Minibinder variants against a halobacterial thioredoxin

The target is thioredoxin from Halobacteria.

Target sequence: MNEDEVESIPDRKYDELLDEDVNLSTDGSLDTEELDDSAAEPDETVHVESVEQFSDVTTRDDVVLVDFYADWCGPCNMLEPIVESVAANTVATVAKVDIDQQQGLAAQYGVRSVPTLVLFADGEQVEQLVGMQNEQNLTRLVERYS

Starting binder sequence: SFEREMMKMYLKEEAESIAKHLVKKGVLSEERYERLMELLERTELTEEIMERLMEIFNRNASDAEKAKEMIEEMIEVLQ

Structure prediction before any mutation:
């Protein structure tokens, strides 16, 4: 005899994406405890919020592609998916620096317009690219220092 | 062509987004934002107009005031 635990019909799409029913939290699925600070590989974009964080990222990771941008910058929006694709296809970490929030970093690296990309390898600036870039050239550049 | 229609949609969406950010920063007035939106909706974006707008849109910018100048130049092209 099955009482209908009227588990509501999941045509509520929003709850279907994330069932709170944890009956099969087998570790065959992803580790939910990895939602915290257990990211071992920076495979995402880092949004720089301080000079110290910038220094940590650019010295910790072997290859870092720094994207200086602003929300009012049209070409910056076009560049974002390109830089993300480069990060996904290479070992590079992407660090995004909002020049409105980080005017000091922008000045330190001579960023006089956006977008500007700065490539770090082994903690040292090795390239600076002003303006739009294409994915193929960025990928080759990152791979040269990888 | 498909590429031209995608460019039109991209241009309108990005111009709106940039202008909204400039209003939030206090650099562009709401009246100028509304003027831009009205013109983008009403003006036929011929190939010549789109080329002029894309040239303006693709400029690198040194600060928000320069971005505002680019918005005002777009308004001039559209009216």
């Amino acid at each position: 005899m099955n009482e209908d635990e009227v588990e509501s019909i999941p045509d509520r799409k929003y709850d279907e994406l994330l069932d709170e029913d944890v009956n099969l939290s087998t570790d065959g699925s992803l580790d939910t405890e990895e939602l915290d600070d257990s990211a071992a590989e920076p495979d995402e974009t880092v949004h720089v919020e301080s000079v110290e964080q910038f220094s940590d990222v650019t010295t910790r990771d072997d290859v870092v592609l720094v994207d200086f941008y602003a929300d009012w910058c049209g070409p910056c929006n076009m560049l974002e998916p390109i830089v993300e694709s480069v990060a996904a296809n290479t070992v590079a970490t992407v660090a995004k620096v909002d020049i409105d929030q980080q005017q000091g970093l922008a000045a330190q690296y001579g960023v006089r317009s956006v977008p500007t990309l700065v490539l770090f390898a082994d903690g040292e600036q090795v390239e600076q690219l002003v303006g739009m870039q294409n994915e193929q050239n960025l990928t080759r550049l990152v791979e040269r220092y990888s | 062509s498909f590429e031209r229609e995608m460019m039109k949609m991209y241009l309108k969406e990005e111009a709106e987004s940039i202008a909204k950010h400039l209003v939030k920063k206090g650099v562009l007035s709401e009246e100028r934002y509304e003027r831009l939106m009205e013109l983008l909706e009403r003006t036929e974006l011929t190939e010549e107009i789109m080329e002029r707008l894309m040239e303006i849109f693709n400029r690198n910018a040194s600060d928000a005031e320069k971005a505002k100048e680019m918005i005002e130049e777009m308004i001039e092209v559209l009216q």

All structures and binding outcomes here are computer predictions, not measurements.

1. What happens when A64->L enlarges a side chain in helix 4 of the binder? Result: Predicted affinity decreases. A64 rests its methyl group against target W72, whereas the leucine variant cannot be placed reliably on the target. A branched side chain may need more room than exists beside the tryptophan ring. The starting sequence remains the working design.

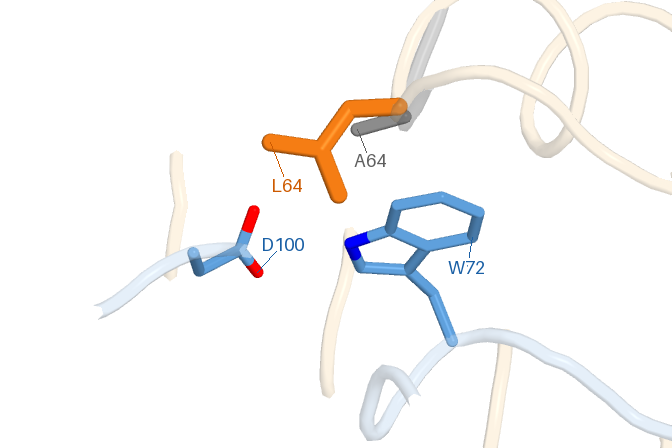
A64->L is shown near target W72 and D100, with the old side chain gray, the new one orange and target residues blue. Here and below, any dashes link polar atoms that lie close in one sampled model; the text follows the consensus of the predictions, so the two can differ.

2. Does removing a negative charge from the binder loop between helices 3 and 4, with D63->N, make a difference? Result: Predicted affinity is essentially unchanged. Aspartate and asparagine have similar shapes, and each only grazes target W72, so the charge appears to matter little here. The working design keeps D63.

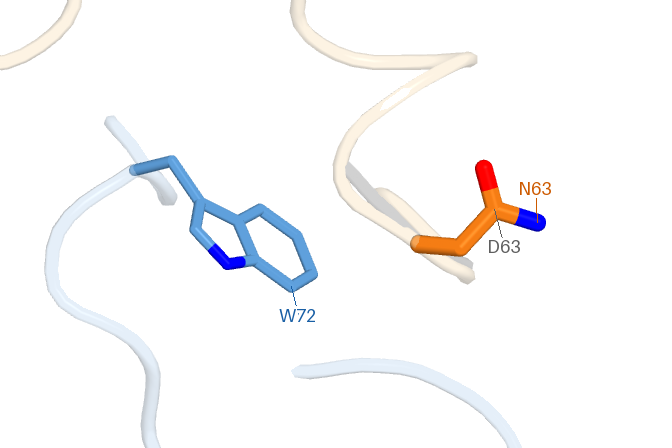
D63->N is shown beside target W72.

3. How does the binder respond to E14->Q in helix 1? Result: Predicted affinity increases. E14 lies against target N77 and hydrogen bonds to it; glutamine keeps the bond but loses the packing. The contacts alone do not explain the gain, though a neutral amide, able to both donate and accept hydrogen bonds, may cost less to remove from water than a carboxylate. Q14 enters the working design.

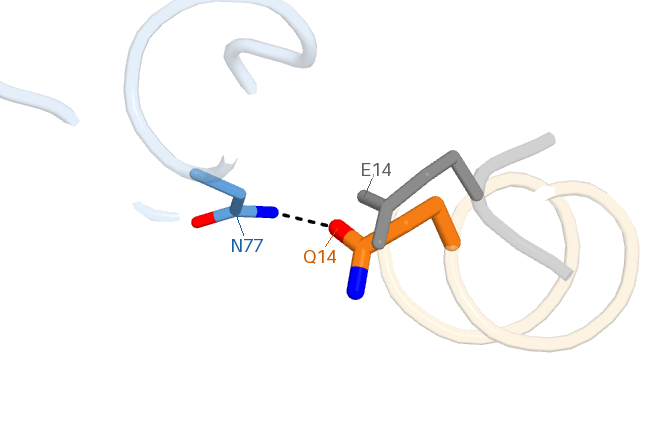
E14->Q is shown with target N77.

4. What follows when N60->Y puts an aromatic ring in the binder loop? Result: There is a large predicted loss. N60 lies at the fringe of target S113, V114, P115, V130 and G131, and with tyrosine no dependable binding arrangement emerges. Light contact with so many neighbors may indicate a confined space that the ring would overfill. N60 stays.

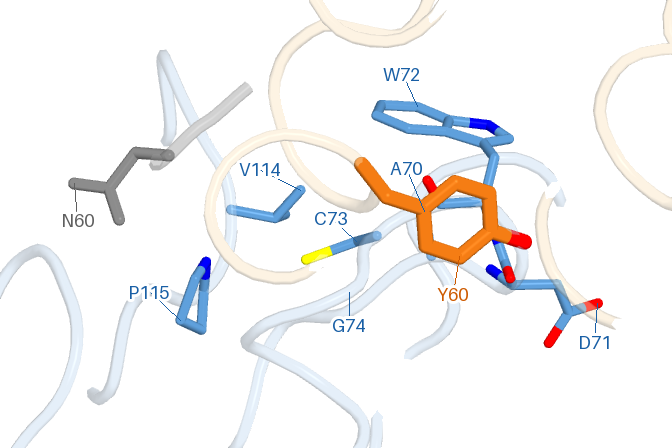
N60->Y is shown among target residues including W72, C73, V114 and P115.

5. How does S62->D, which adds a negative charge to the same loop, fare? Result: The variant comes out behind in the prediction. Like serine, aspartate only brushes target W72, R112 and S113, and the binder shifts on the target. No salt bridge forms with the nearby arginine, so the added charge may bring a cost without a compensating interaction. S62 is retained.

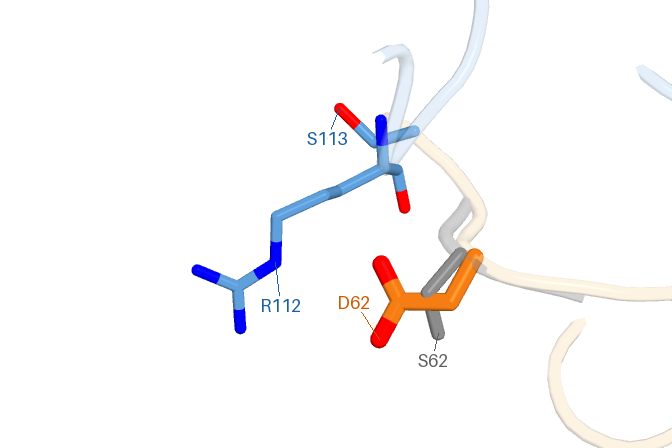
S62->D is shown near target R112 and S113.

6. What does N58->M do in helix 3 of the binder? Result: Predicted affinity increases sharply. N58 makes only marginal contact with target P75 and M78, while methionine nestles against target M78 and M132. The binder also shifts, and its F57 regains the contact with target M78 seen in the starting design. A flexible nonpolar chain probably suits this methionine patch better than a short polar amide. M58 joins Q14 in the working design.

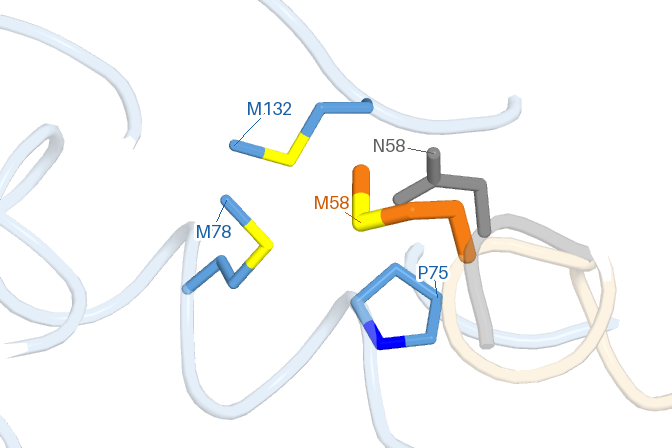
N58->M is shown with target P75, M78 and M132.

7. What is the effect of exchanging one hydrophobic residue for another in binder helix 1, with I18->F? Result: The substitution is predicted to be very harmful. I18 sits against target W72, but the phenylalanine variant has no trustworthy placement. The broad, rigid ring probably does not fit the space that isoleucine fills. I18 stays.

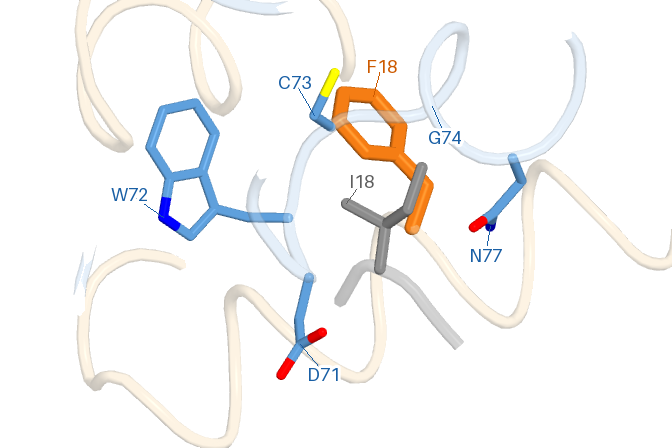
I18->F is shown near target D71, W72, C73, G74 and N77.

8. With Q14 and M58 now in the binder, how does A64->L fare? Result: Predicted affinity decreases steeply. Leucine contacts target W72, as alanine does, but the binder moves. Binder L22 and K25 both come away from target W72, and K25 loses its salt bridge to target D100. New packing of binder Q14 on target N77 and binder H21 on target W72 apparently cannot compensate. The extra bulk seems to pry apart the residues around the tryptophan, and A64 is kept.

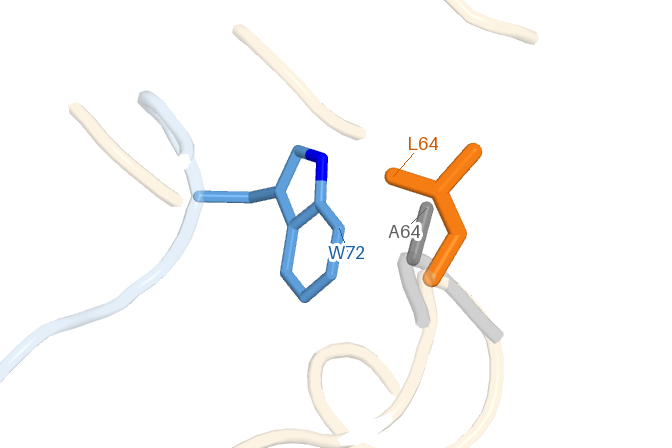
A64->L is shown beside target W72.

9. What happens when K25->M removes a positive charge from binder helix 1? Result: The substitution is predicted to be harmless, with no clear gain. Methionine lies against target W72, as lysine does, but cannot form the salt bridge with target D100. The binder shifts, and its Q14 picks up packing against target N77. Either the salt bridge contributes little or the new contact offsets its loss. The working design keeps K25.

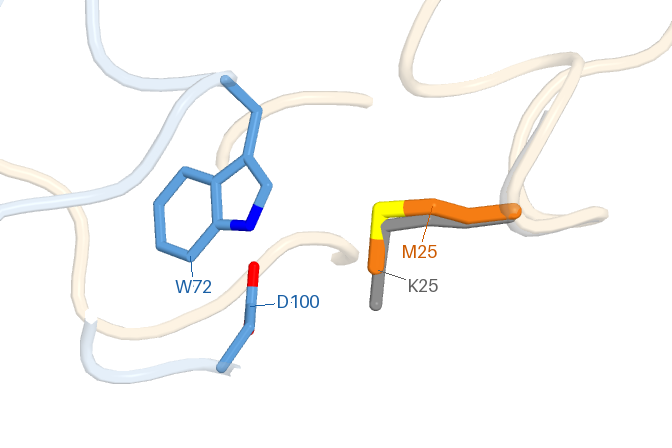
K25->M is shown with target W72 and D100.

10. How does a shorter polar side chain, introduced by Q14->T, perform in binder helix 1? Result: The variant comes out far behind in the prediction. The hydrogen bond from Q14 to target N77 disappears, threonine scarcely reaches that residue, and the binder changes position. Polarity alone seems insufficient without the length of glutamine or glutamate. Q14 remains.

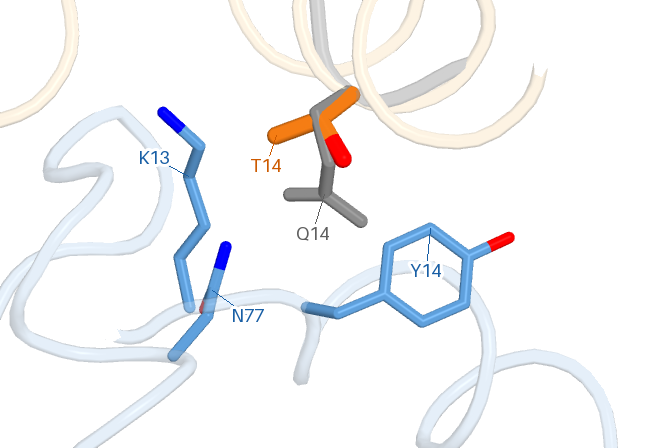
Q14->T is shown with target K13, Y14 and N77.

11. What does I18->Y, which brings a ring with a hydroxyl group, do in binder helix 1? Result: Predicted affinity decreases greatly. Where isoleucine fits against target W72, tyrosine leaves the structure of the complex uncertain. Phenylalanine behaves the same way, which points to the size and shape of the ring, more than the hydroxyl, as the likely problem. I18 is retained.

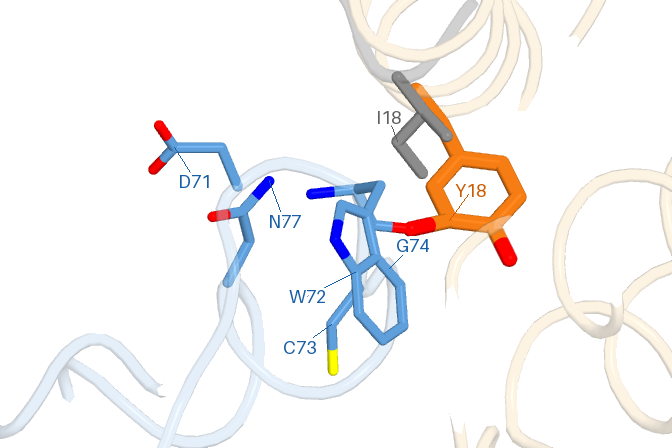
I18->Y is shown near target D71, W72, C73, G74 and N77.

12. How does the binder loop take the neutral amide of S62->N? Result: The predicted loss is large. Serine only skims target W72, R112 and S113, whereas asparagine hydrogen bonds to the backbone of target R112, and the binder shifts. Both aspartate and asparagine move the binder and lower predicted affinity, suggesting that small size matters more here than an added hydrogen bond. S62 stays.

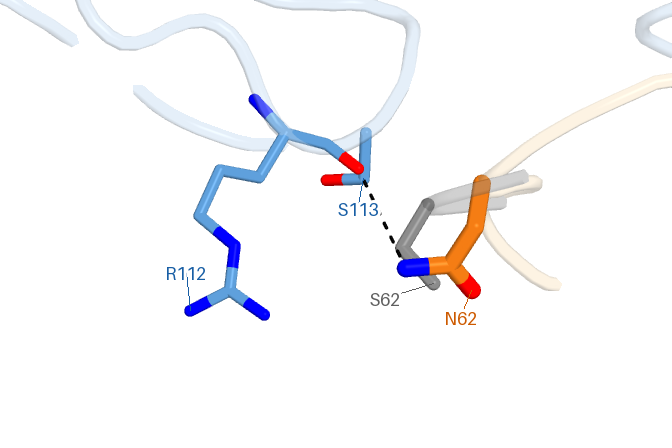
S62->N is shown beside target R112 and S113.

13. What comes of A61->N at the neighboring position in the binder loop? Result: The substitution is predicted to be strongly harmful. Both residues lie against target W72 and make a backbone-to-backbone hydrogen bond with target V114, so the contacts do not explain the difference. One possibility is that a polar amide is costly to bury where the two chains come so close. A61 is kept.

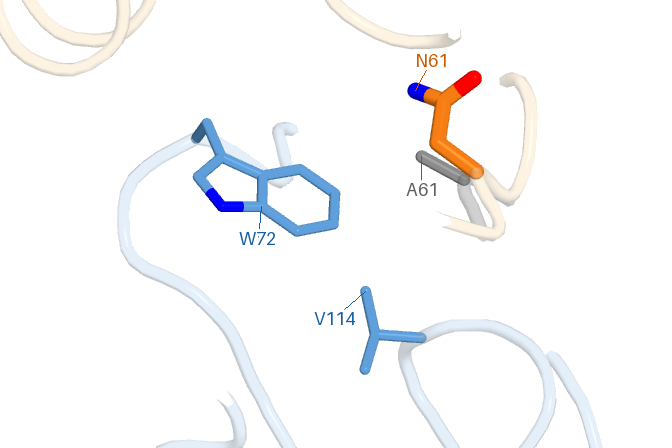
A61->N is shown with target W72 and V114.

14. What happens when M54->W places a large aromatic side chain in binder helix 3? Result: The variant comes out ahead in the prediction. M54 contacts target L17, while tryptophan settles against target M78 instead, and binder Q14 gains packing against target N77. The broad indole ring plausibly extends the nonpolar cover that binder F57 and M58 already give target M78. W54 is carried forward in the working design with Q14 and M58.

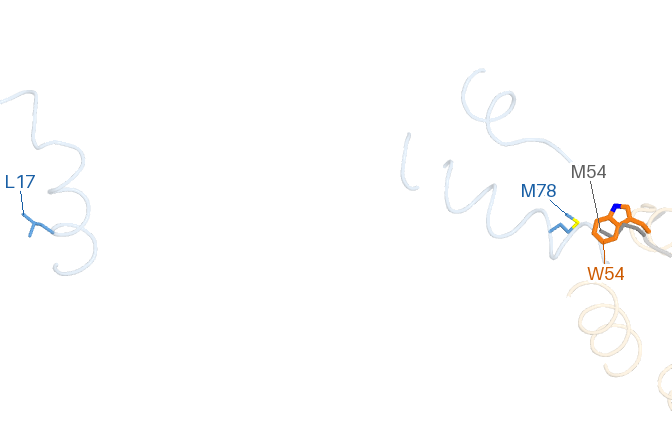
M54->W is shown with target L17 and M78.

15. How does F57->Q, trading a ring for an amide in binder helix 3, affect the prediction? Result: Predicted affinity decreases markedly. F57 presses against target G74 and M78, but glutamine makes only glancing contact with target G74 and P75. Binder Q14 also loses its packing against target N77. A flat nonpolar ring probably covers the glycine and methionine in a way that a slender polar chain cannot. F57 remains.

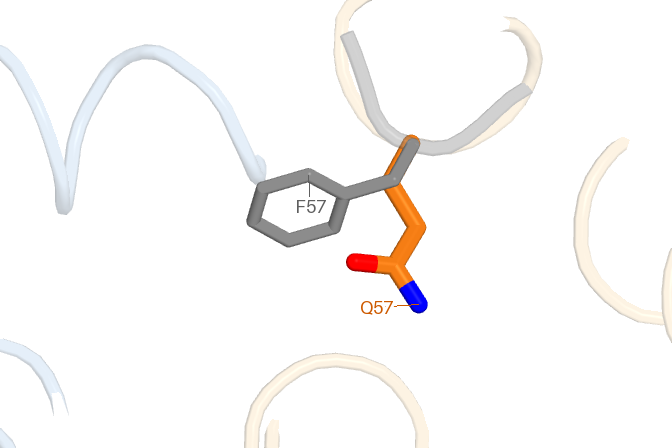
F57->Q is shown with no target residue near enough to be drawn.

16. Now that the binder carries Q14, W54 and M58, what does D63->N do? Result: The variant comes out about level in the prediction. Either side chain again makes only faint contact with target W72. Matching outcomes in two backgrounds suggest that this loop charge has little role at the interface. D63 stays in the working design.

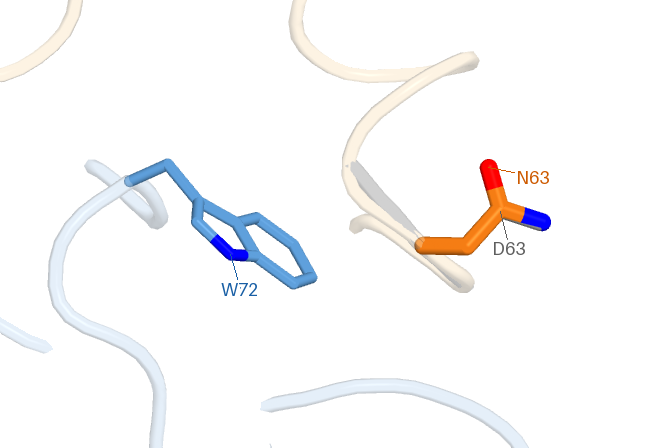
D63->N is shown near target W72.

17. What is the effect of L22->F in binder helix 1? Result: There is a large predicted loss. L22 rests against target W72, and the phenylalanine variant yields no reliable complex from which to read new contacts. As at binder position 18, an aromatic ring may crowd a space suited to an aliphatic side chain. L22 is retained.

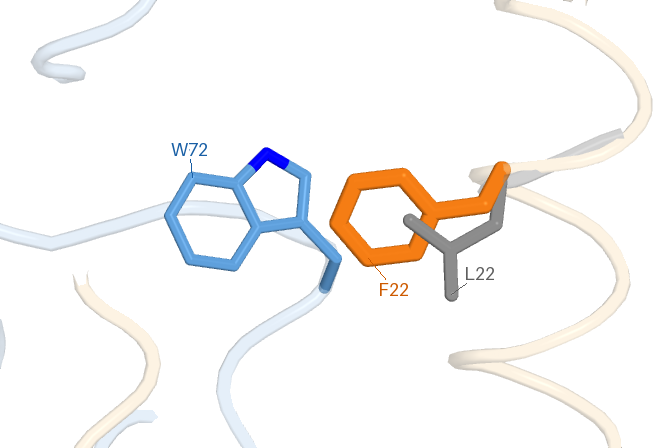
L22->F is shown beside target W72.

The best design overall is variant 14, which carries E14->Q + M54->W + N58->M. It comes out far ahead of the starting design in the prediction, and its interface is modelled with confidence.

Final binder sequence: SFEREMMKMYLKEQAESIAKHLVKKGVLSEERYERLMELLERTELTEEIMERLWEIFMRNASDAEKAKEMIEEMIEVLQ

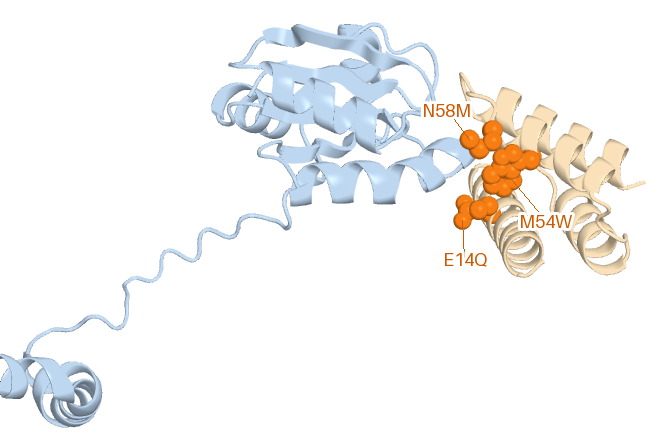
The final complex is shown with the target pale blue, the binder pale orange and the side chains of E14->Q + M54->W + N58->M as orange spheres.

The predictions favor a binder that treats two nonpolar areas of this target differently. Target W72 is surrounded by binder I18, L22, K25, A61, A64 and A67, and fit appears to matter most there: aliphatic side chains at 18 and 22, alanine at 61 and 64, and a long chain, lysine or methionine, at 25. The patch at target M78 and M132 accepts more bulk. Binder Y10, W54, F57 and M58 cover it, with aromatic rings favored at 54 and 57 and methionine at 58.

Among polar contacts, the predictions favor glutamine at binder position 14, reaching target N77, and the best design preserves the backbone hydrogen bond from binder A61 to target V114. The charges on binder K25 and D63 each appear dispensable. The binder changes to avoid are aromatic rings at 18, 22 and 60, side chains larger than alanine at 61 and 64 or than serine at 62, a short side chain at 14, and polar amides at 57 and 58, where the binder faces the target's methionines.